Engineer: The target is an ester cyclase from Herpetosiphon, and the site is a surface made mostly of loops, with some helix and strand alongside. The binder is a nanobody.

Target sequence: MSEQITLNRQIVHQFIEQCWNQKNLNRSEQLLSPDYVDHAYQPANQAGLIAILEQLSRSFPDHQQQILQTVAEADRVVVQLRFRATHLGEFRGIAPTGQTVDVAVYRMYRLAQGRIAEHWALFDTAGLFQQLQVSLDGQKACQR

Starting nanobody: EVQLVESGGGLVQAGGSLRLSCVASGITIGNRLMAWYRQPPGNERDWVATILLDLTAYADSVKGRFTVSRDNAKNTLYLQMNSLEPEDTATYYCWDGPSKIWGQGTLVTVSS

A model of the two together, with the target as the first chain:
């Protein structure tokens, strides 16, 4: 494994812990490229990342993402994550349920010059809503 | 039958503090999922704060200024509101998650 691929894996692991788990916005900014593009959130830049972190911290204040596996090649790093949290704040119009959730997340990062330049994600949204039991009665939760 | 009765509302100057109380009957609040909501004049009811066991969550607009807590001996849920702003003017409601019962509300008016 190249020294660069090893470093890229370490940068992504550090970013997951500092940004997503510790919610350290200053450290998050330091690990991102100035021209960072986020394909998972809106707007498609650092502001979108901050917005989703704030939303998750509001609705799921204890949220944590556990790294299960990491695959890296060239300038790409993919992490398989386990997202765990308690639904305590309003989320997309859904009143707090108190349910614990445990869903899958996959994130892909592109690294450039020792920094994260791009991000993609696949979040098990269907599993999340199933665990919140949102579709048990005629609520508007299925709108999207 | 579950009943929730809020009190402690009133008129307060901006920067001031109030503590709201919600006394429950027909249930023991214990470690239950409970929340505070507020309805500003002419607007929809907005979520404010939640408590479950030792876990709490707050709307962004009140985080750092409001604290939800409970006193199980008095079967009472509290909302401590500090550094109040005119935008906090609303009728505040207590909510019990399991029964989905609301209180009747207590009016808070924050003058500038």
């Amino acid at each position: 494994m190249s020294e660069q691929i090893t470093l890229n894996r370490q940068i992504v692991h550090q970013f997951i812990e500092q940004c997503w788990n510790q919610k350290n916005l200053n450290r998050s900014e330091q690990l991102l490229s100035p021209d960072y593009v986020d394909h998972a959130y809106q707007p498609a830049n650092q502001a979108g990342l901050i917005a989703i972190l704030e939303q998750l911290s509001r609705s799921f204040p204890d949220h944590q993402q556990q790294i299960l596996q990491t695959v890296a090649e060239a300038d790409r790093v993919v992490v398989q994550l386990r997202f765990r949290a308690t639904h305590l704040g309003e989320f997309r119009g859904i009143a707090p349920t108190g349910q614990t959730v445990d869903v899958a997340v996959y994130r892909m990062y592109r690294l450039a010059q020792g920094r994260i330049a791009e991000h993609w994600a696949l979040f098990d949204t269907a599993g999340l809503f199933q665990q919140l039991q949102v579709s048990l009665d005629g609520q508007k939760a299925c709108q999207r | 039958e579950v009943q929730l009765v809020e009190s402690g509302g009133g008129l307060v100057q901006a920067g001031g503090s109030l503590r709201l109380s919600c006394v429950a009957s027909g249930i023991t609040i214990g470690n239950r999922l409970m929340a505070w909501y507020r309805q500003p004049p002419g607007n929809e009811r907005d979520w404010v704060a939640t408590i479950l066991l030792d876990l709490t969550a707050y709307a962004d607009s009140v985080k750092g200024r409001f604290t939800v807590s409970r006193d199980n001996a008095k079967n009472t849920l509290y909302l401590q509101m500090n550094s109040l702003e005119p935008e906090d003017t609303a009728t505040y409601y207590c909510w019990d998650g399991p029964s989905k019962i609301w209180g009747q509300g207590t009016l808070v008016t924050v003058s500038s």

Analyst: Every structure and binding change here is a computational prediction rather than an observation. Numbering runs sequentially along each chain, not by an antibody scheme. Each mutant is built on and compared with the incumbent, the best design so far.

Engineer: Take threonine 56 to lysine with alanine 57 to isoleucine, in CDR2. Thr56 grazes target Pro61 and Leu88, while Ala57 rests against both. Is complex formation favoured or disfavoured?

Analyst: Strongly disfavoured, in the prediction. No reliable bound arrangement emerges. Isoleucine may be too bulky where alanine fits, but the lysine could also be responsible.

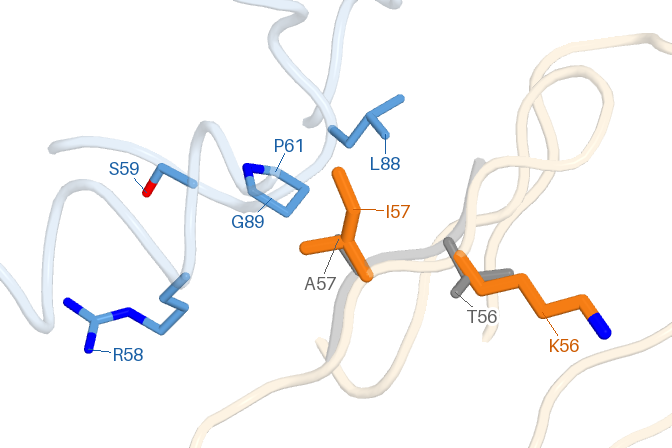
Alanine 57 to isoleucine and threonine 56 to lysine, overlaid on the incumbent's pose, with old side chains gray, new ones orange, and target residues including Pro61 and Leu88 blue. Each close-up shows one of several predicted models, with close polar atoms joined by dashes; some don't hold up in repeat predictions, and the text doesn't count them.

Engineer: Leu33 in CDR1 lies against target Thr97 and Gly98. Might leucine 33 to threonine, with alanine 57 to valine, bind more poorly?

Analyst: Yes, much poorer binding is expected. The nanobody has no convincing placement. Lost nonpolar contact at 33 and crowding at 57 are both plausible causes.

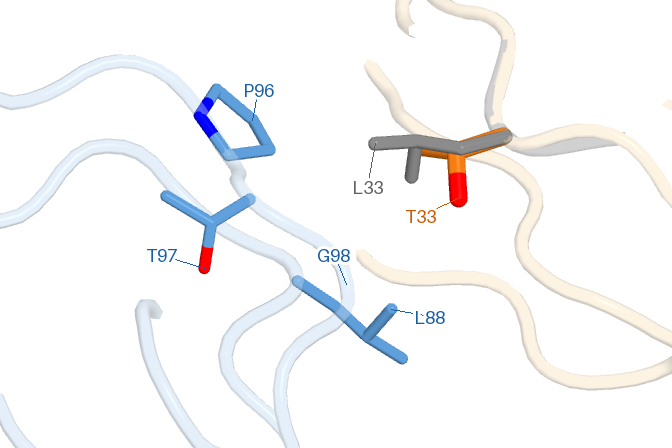
Leucine 33 to threonine, overlaid on the incumbent's pose near target Thr97 and Gly98.

Engineer: In CDR2, Leu52 touches target Leu88 and Gly98, and Leu55 touches target Thr86 and Leu88. Your verdict on leucine 52 to isoleucine with leucine 55 to phenylalanine: tighter, looser or the same?

Analyst: Far looser, as modelled. The complex is too uncertain to read contacts from. Both replacements remain hydrophobic, which suggests that shape matters here.

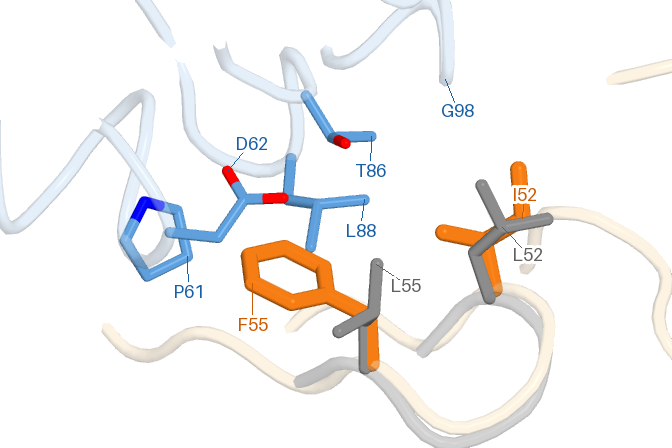
Leucine 52 to isoleucine and leucine 55 to phenylalanine, overlaid on the incumbent's pose near target Thr86, Leu88 and Gly98.

Engineer: Thr50 in CDR2 hydrogen-bonds to the backbone of target Leu88 and contacts that residue and Pro96. Does threonine 50 to leucine, with leucine 52 to glutamine, favour the complex?

Analyst: It is predicted to disfavour it heavily, leaving no clear binding mode. Leucine lacks the hydroxyl for that bond, a likely cost, though the glutamine may contribute.

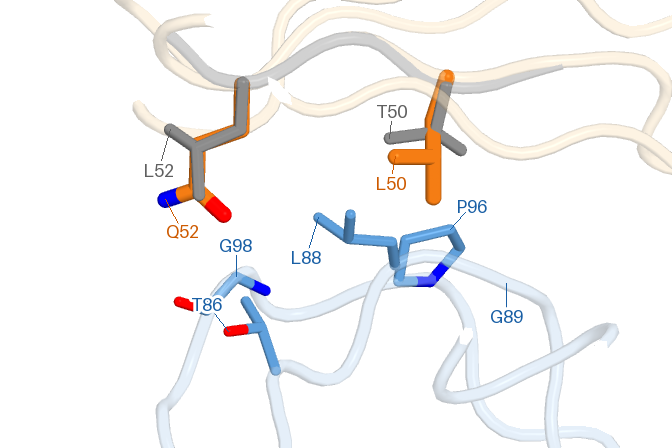
Leucine 52 to glutamine and threonine 50 to leucine, overlaid on the incumbent's pose near target Leu88, Pro96 and Gly98.

Engineer: Lys100 in CDR3 has no consistent target contact. Might lysine 100 to aspartate weaken binding?

Analyst: Yes, predicted binding falls sharply, and the placement becomes unreliable. The mutation reverses a charge, but the contacts don't explain the loss.

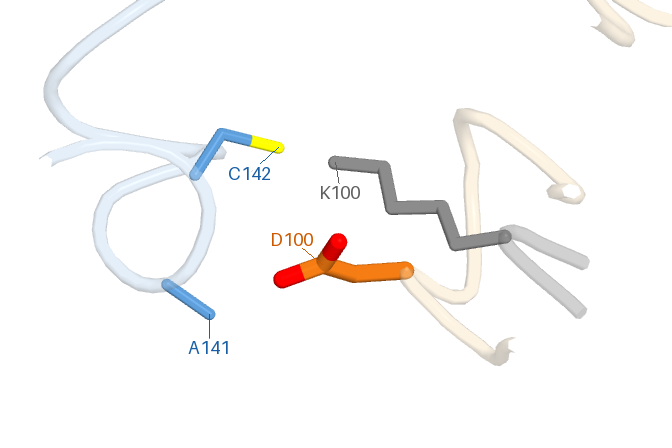
Lysine 100 to aspartate, with target Ala141 and Cys142.

Engineer: What is the verdict on threonine 50 to alanine alone, at the residue bonded to target Leu88?

Analyst: Much looser, by prediction, with no dependable complex. This isolates position 50, and suggests that its hydroxyl and compact packing help anchor the nanobody. The starting design remains the incumbent.

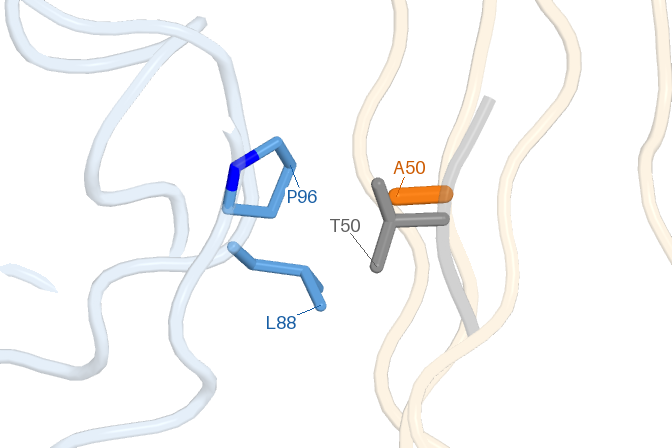
Threonine 50 to alanine, with target Leu88 and Pro96.

Engineer: Consider threonine 28 to isoleucine with leucine 52 to lysine. Thr28 in CDR1 makes no lasting contact, while Leu52 meets target Leu88 and Gly98. Favoured or disfavoured?

Analyst: Favoured in the prediction, so this becomes the incumbent. Lys52 hydrogen-bonds to the backbone of target Gly98, while Ile28 still has no steady partner. A flexible chain ending in an amine plausibly suits an exposed carbonyl, but the two mutations' effects aren't separated.

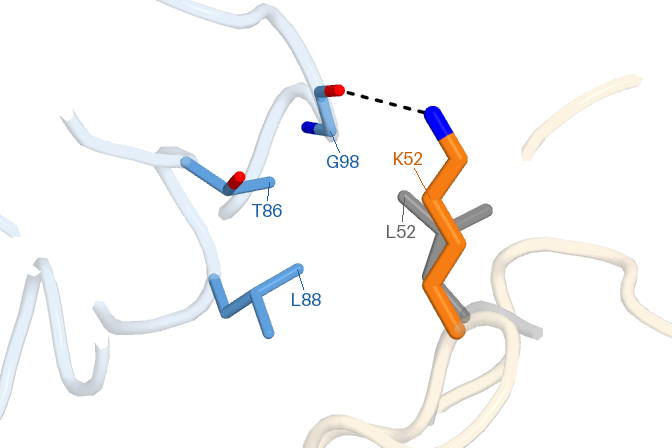
Leucine 52 to lysine, with target Thr86, Leu88 and Gly98.

Engineer: Trp95 in CDR3 only brushes target Pro96. Should tryptophan 95 to glutamine bind more poorly?

Analyst: No, it is expected to bind better, and it carries forward. Gln95 makes no persistent target contact, so the contacts leave the gain unexplained.

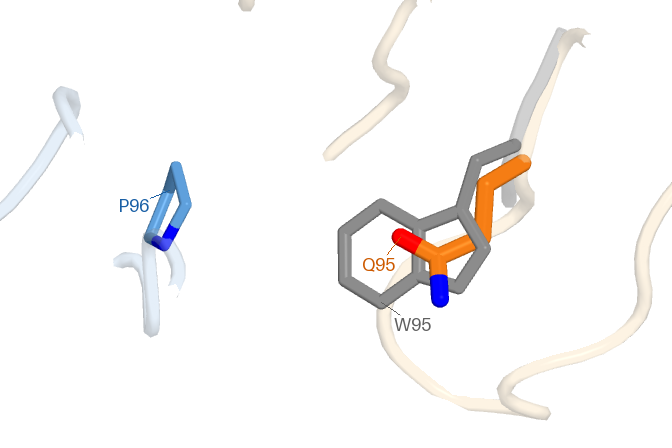
Tryptophan 95 to glutamine, with target Pro96.

Engineer: Leucine 33 to alanine changes the side chain lying on target Thr97 and Gly98. Tighter, looser or the same?

Analyst: Far looser, as computed, so the incumbent stands. Ala33 just skims target Gly98. Its methyl group is probably too short to cover that stretch.

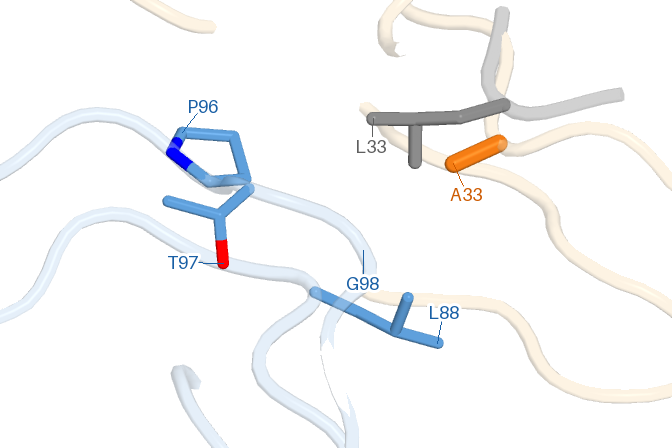
Leucine 33 to alanine, with target Pro96, Thr97 and Gly98.

Engineer: Now pair leucine 33 to alanine with glycine 97 to leucine. The binder's Gly97, in CDR3, has no regular target contact. Is complex formation favoured?

Analyst: Favoured, the prediction says, and both mutations enter the incumbent. Ala33 still hardly reaches target Gly98, but Leu97 settles against target Pro96 and Thr97. Since the alanine alone is harmful, Leu97 accounts for the recovery, probably by covering the same stretch from another loop. Whether it needs the room left by Ala33 is unknown.

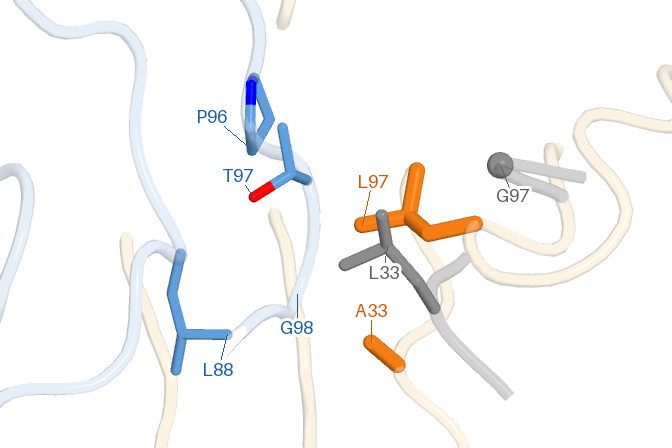
Leucine 33 to alanine and glycine 97 to leucine, with target Pro96, Thr97 and Gly98.

Engineer: Lys52 lies along target Leu88 and bonds to the Gly98 backbone. Might lysine 52 to tryptophan bind more poorly?

Analyst: Yes, much poorer binding is expected. Trp52 contacts target Thr86 and Leu88, and binder Leu55 picks up target Pro61, but the Gly98 bond disappears. The added packing apparently cannot replace lysine's slender shape and polar tip.

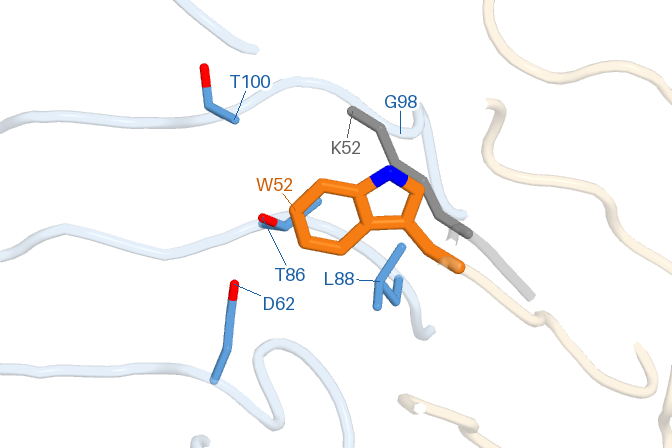
Lysine 52 to tryptophan, with target Thr86, Leu88 and Gly98.

Engineer: Ala57 now rests on target Leu88, and Leu97 on target Pro96 and Thr97. Your verdict on alanine 57 to isoleucine with leucine 97 to tyrosine?

Analyst: Much looser, as modelled, and the nanobody shifts. Ile57 touches target Pro61, Leu88 and Gly89. Tyr97 bonds to the target's Pro96 backbone and touches its Thr97 and Gly98. Binder Tyr37 gains bonds to target Pro96 and Gln139, and binder Arg45 meets target Gln143. However, Lys52 loses its bond to target Gly98, Leu55 leaves target Leu88, and binder Asp60 loses its salt bridge with target Arg58. The extra bulk seems to trade valuable contacts for poorer ones.

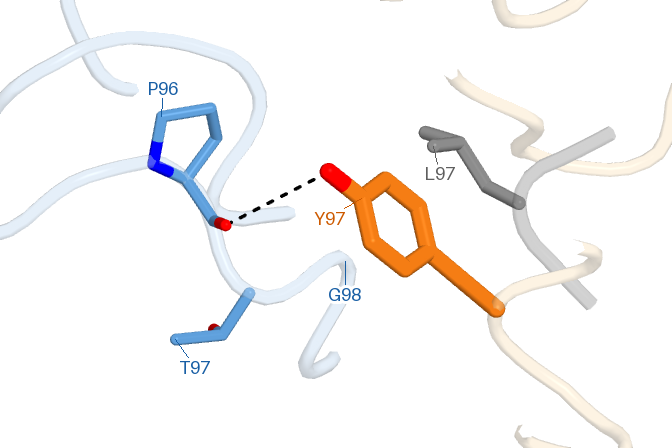
Leucine 97 to tyrosine, with target Pro96, Thr97 and Gly98.

Engineer: Thr56 lightly touches target Pro61 and Leu88, while Leu97 covers target Pro96 and Thr97. Is the complex favoured by threonine 56 to isoleucine with leucine 97 to proline?

Analyst: Strongly disfavoured, by prediction. Ile56 stays at the margin, while Pro97 keeps target Thr97 but loses Pro96. Proline's shorter reach and constrained backbone may be the cause, though that mutation isn't isolated.

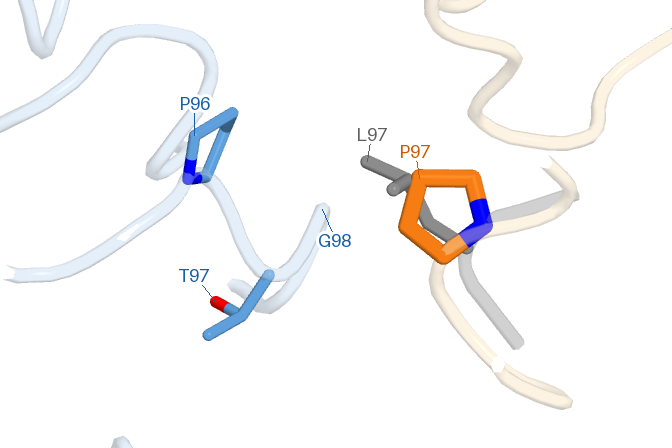
Leucine 97 to proline, with target Pro96, Thr97 and Gly98.

Engineer: Leu55 now contacts target Asp62 and Leu88, and binder Tyr58 grazes target Arg58. Might leucine 55 to phenylalanine with tyrosine 58 to glutamine weaken binding?

Analyst: No, similar binding is expected, so the incumbent stays. Phe55 lies against target Pro61 and Asp62, and Gln58 has no stable contact. Lys52 switches its bond from target Gly98 to Thr86, Leu97 gains target Gly98, and the Asp60 salt bridge goes. The gains and losses may simply cancel.

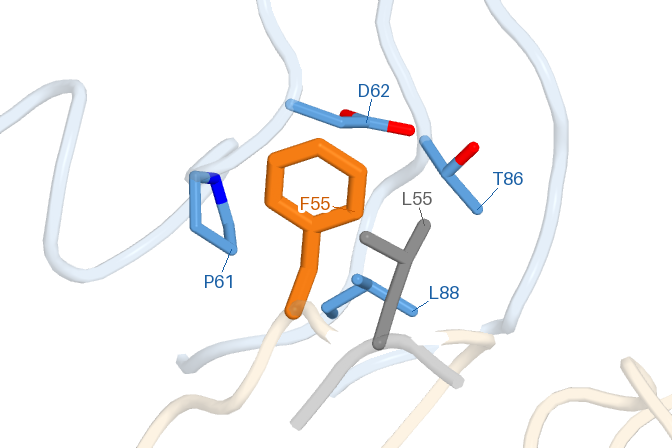
Leucine 55 to phenylalanine, with target Pro61, Asp62, Thr86 and Leu88.

Engineer: Thr50 and Lys52 bond to the target backbone at Leu88 and Gly98, respectively. Threonine 50 to tryptophan with lysine 52 to threonine: tighter, looser or the same?

Analyst: Far looser in the prediction, with no trustworthy placement. Tryptophan probably crowds the target loop, and threonine may be too short to reach Gly98.

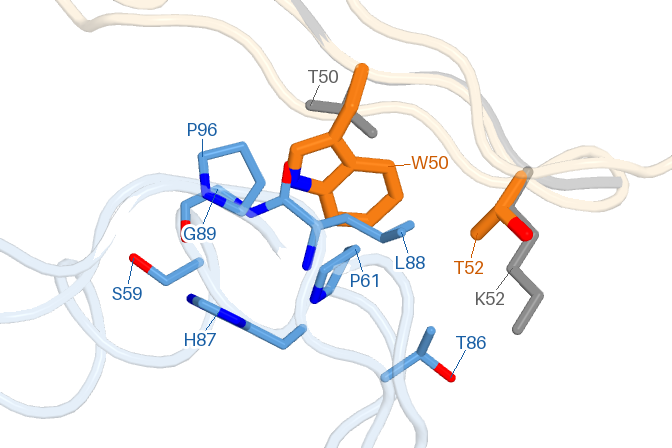
Threonine 50 to tryptophan and lysine 52 to threonine, overlaid on the incumbent's pose near target Thr86, Leu88 and Pro96.

Engineer: Threonine 50 to methionine with threonine 56 to asparagine changes one residue bonded to target Leu88 and one skirting it. Favoured or disfavoured?

Analyst: Heavily disfavoured, as computed, and no well-defined complex emerges. Methionine cannot replace the hydroxyl's bond, which fits the other losses at position 50, although Asn56 may share the blame.

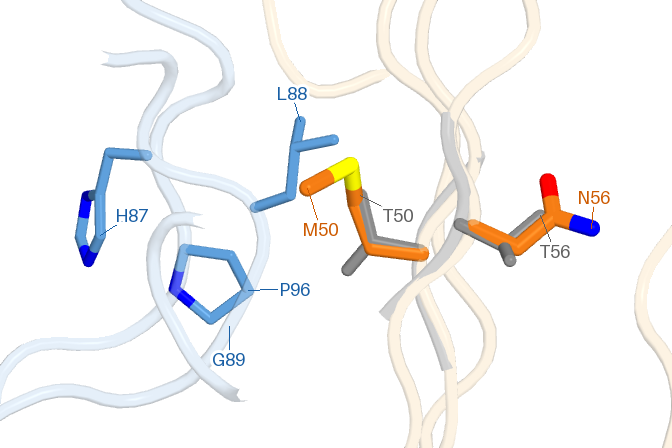
Threonine 50 to methionine and threonine 56 to asparagine, overlaid on the incumbent's pose near target His87, Leu88 and Gly89.

Engineer: Which design comes out best overall?

Analyst: The one carrying threonine 28 to isoleucine, leucine 33 to alanine, leucine 52 to lysine, tryptophan 95 to glutamine and glycine 97 to leucine. It is predicted to bind far better than the start, with a confidently modelled interface.

Final sequence: EVQLVESGGGLVQAGGSLRLSCVASGIIIGNRAMAWYRQPPGNERDWVATIKLDLTAYADSVKGRFTVSRDNAKNTLYLQMNSLEPEDTATYYCQDLPSKIWGQGTLVTVSS

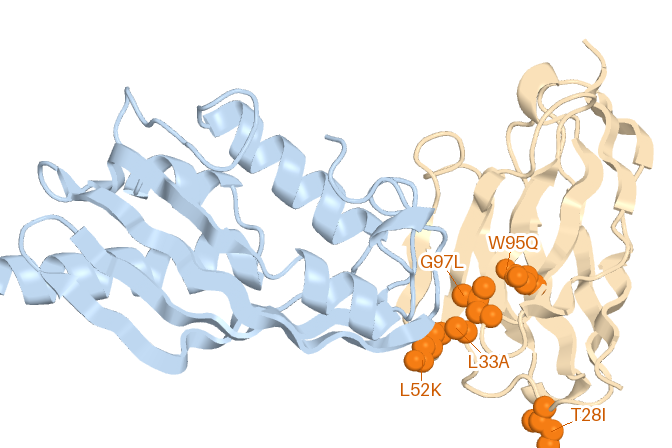
The whole final complex, with the target pale blue, the binder pale orange and side chains that differ from the start as orange spheres.

Engineer: So what does this target want from a binder?

Analyst: The predictions favour nonpolar cover over its Leu88 and Pro96, combined with hydrogen bonds to its backbone. Binder Thr50, Lys52, Leu55 and Ala57 surround target Leu88. The preferred set is a small hydroxyl side chain at 50, a long, flexible donor at 52, a hydrophobic residue at 55 and probably a small one at 57.

The target's Pro96 to Gly98 stretch appears to need a leucine-sized partner, best supplied here by Leu97 together with Ala33. In the framework, Trp47 covers target Gly89, Glu90 and Pro96, and Asp60 pairs with target Arg58, though neither is varied.

The predictions argue against replacing Thr50, placing tryptophan at 52 or aspartate at 100, and shortening Leu33 without compensation. Branched residues at 57 and tyrosine or proline at 97 also look unfavourable, though that evidence comes only from paired mutations.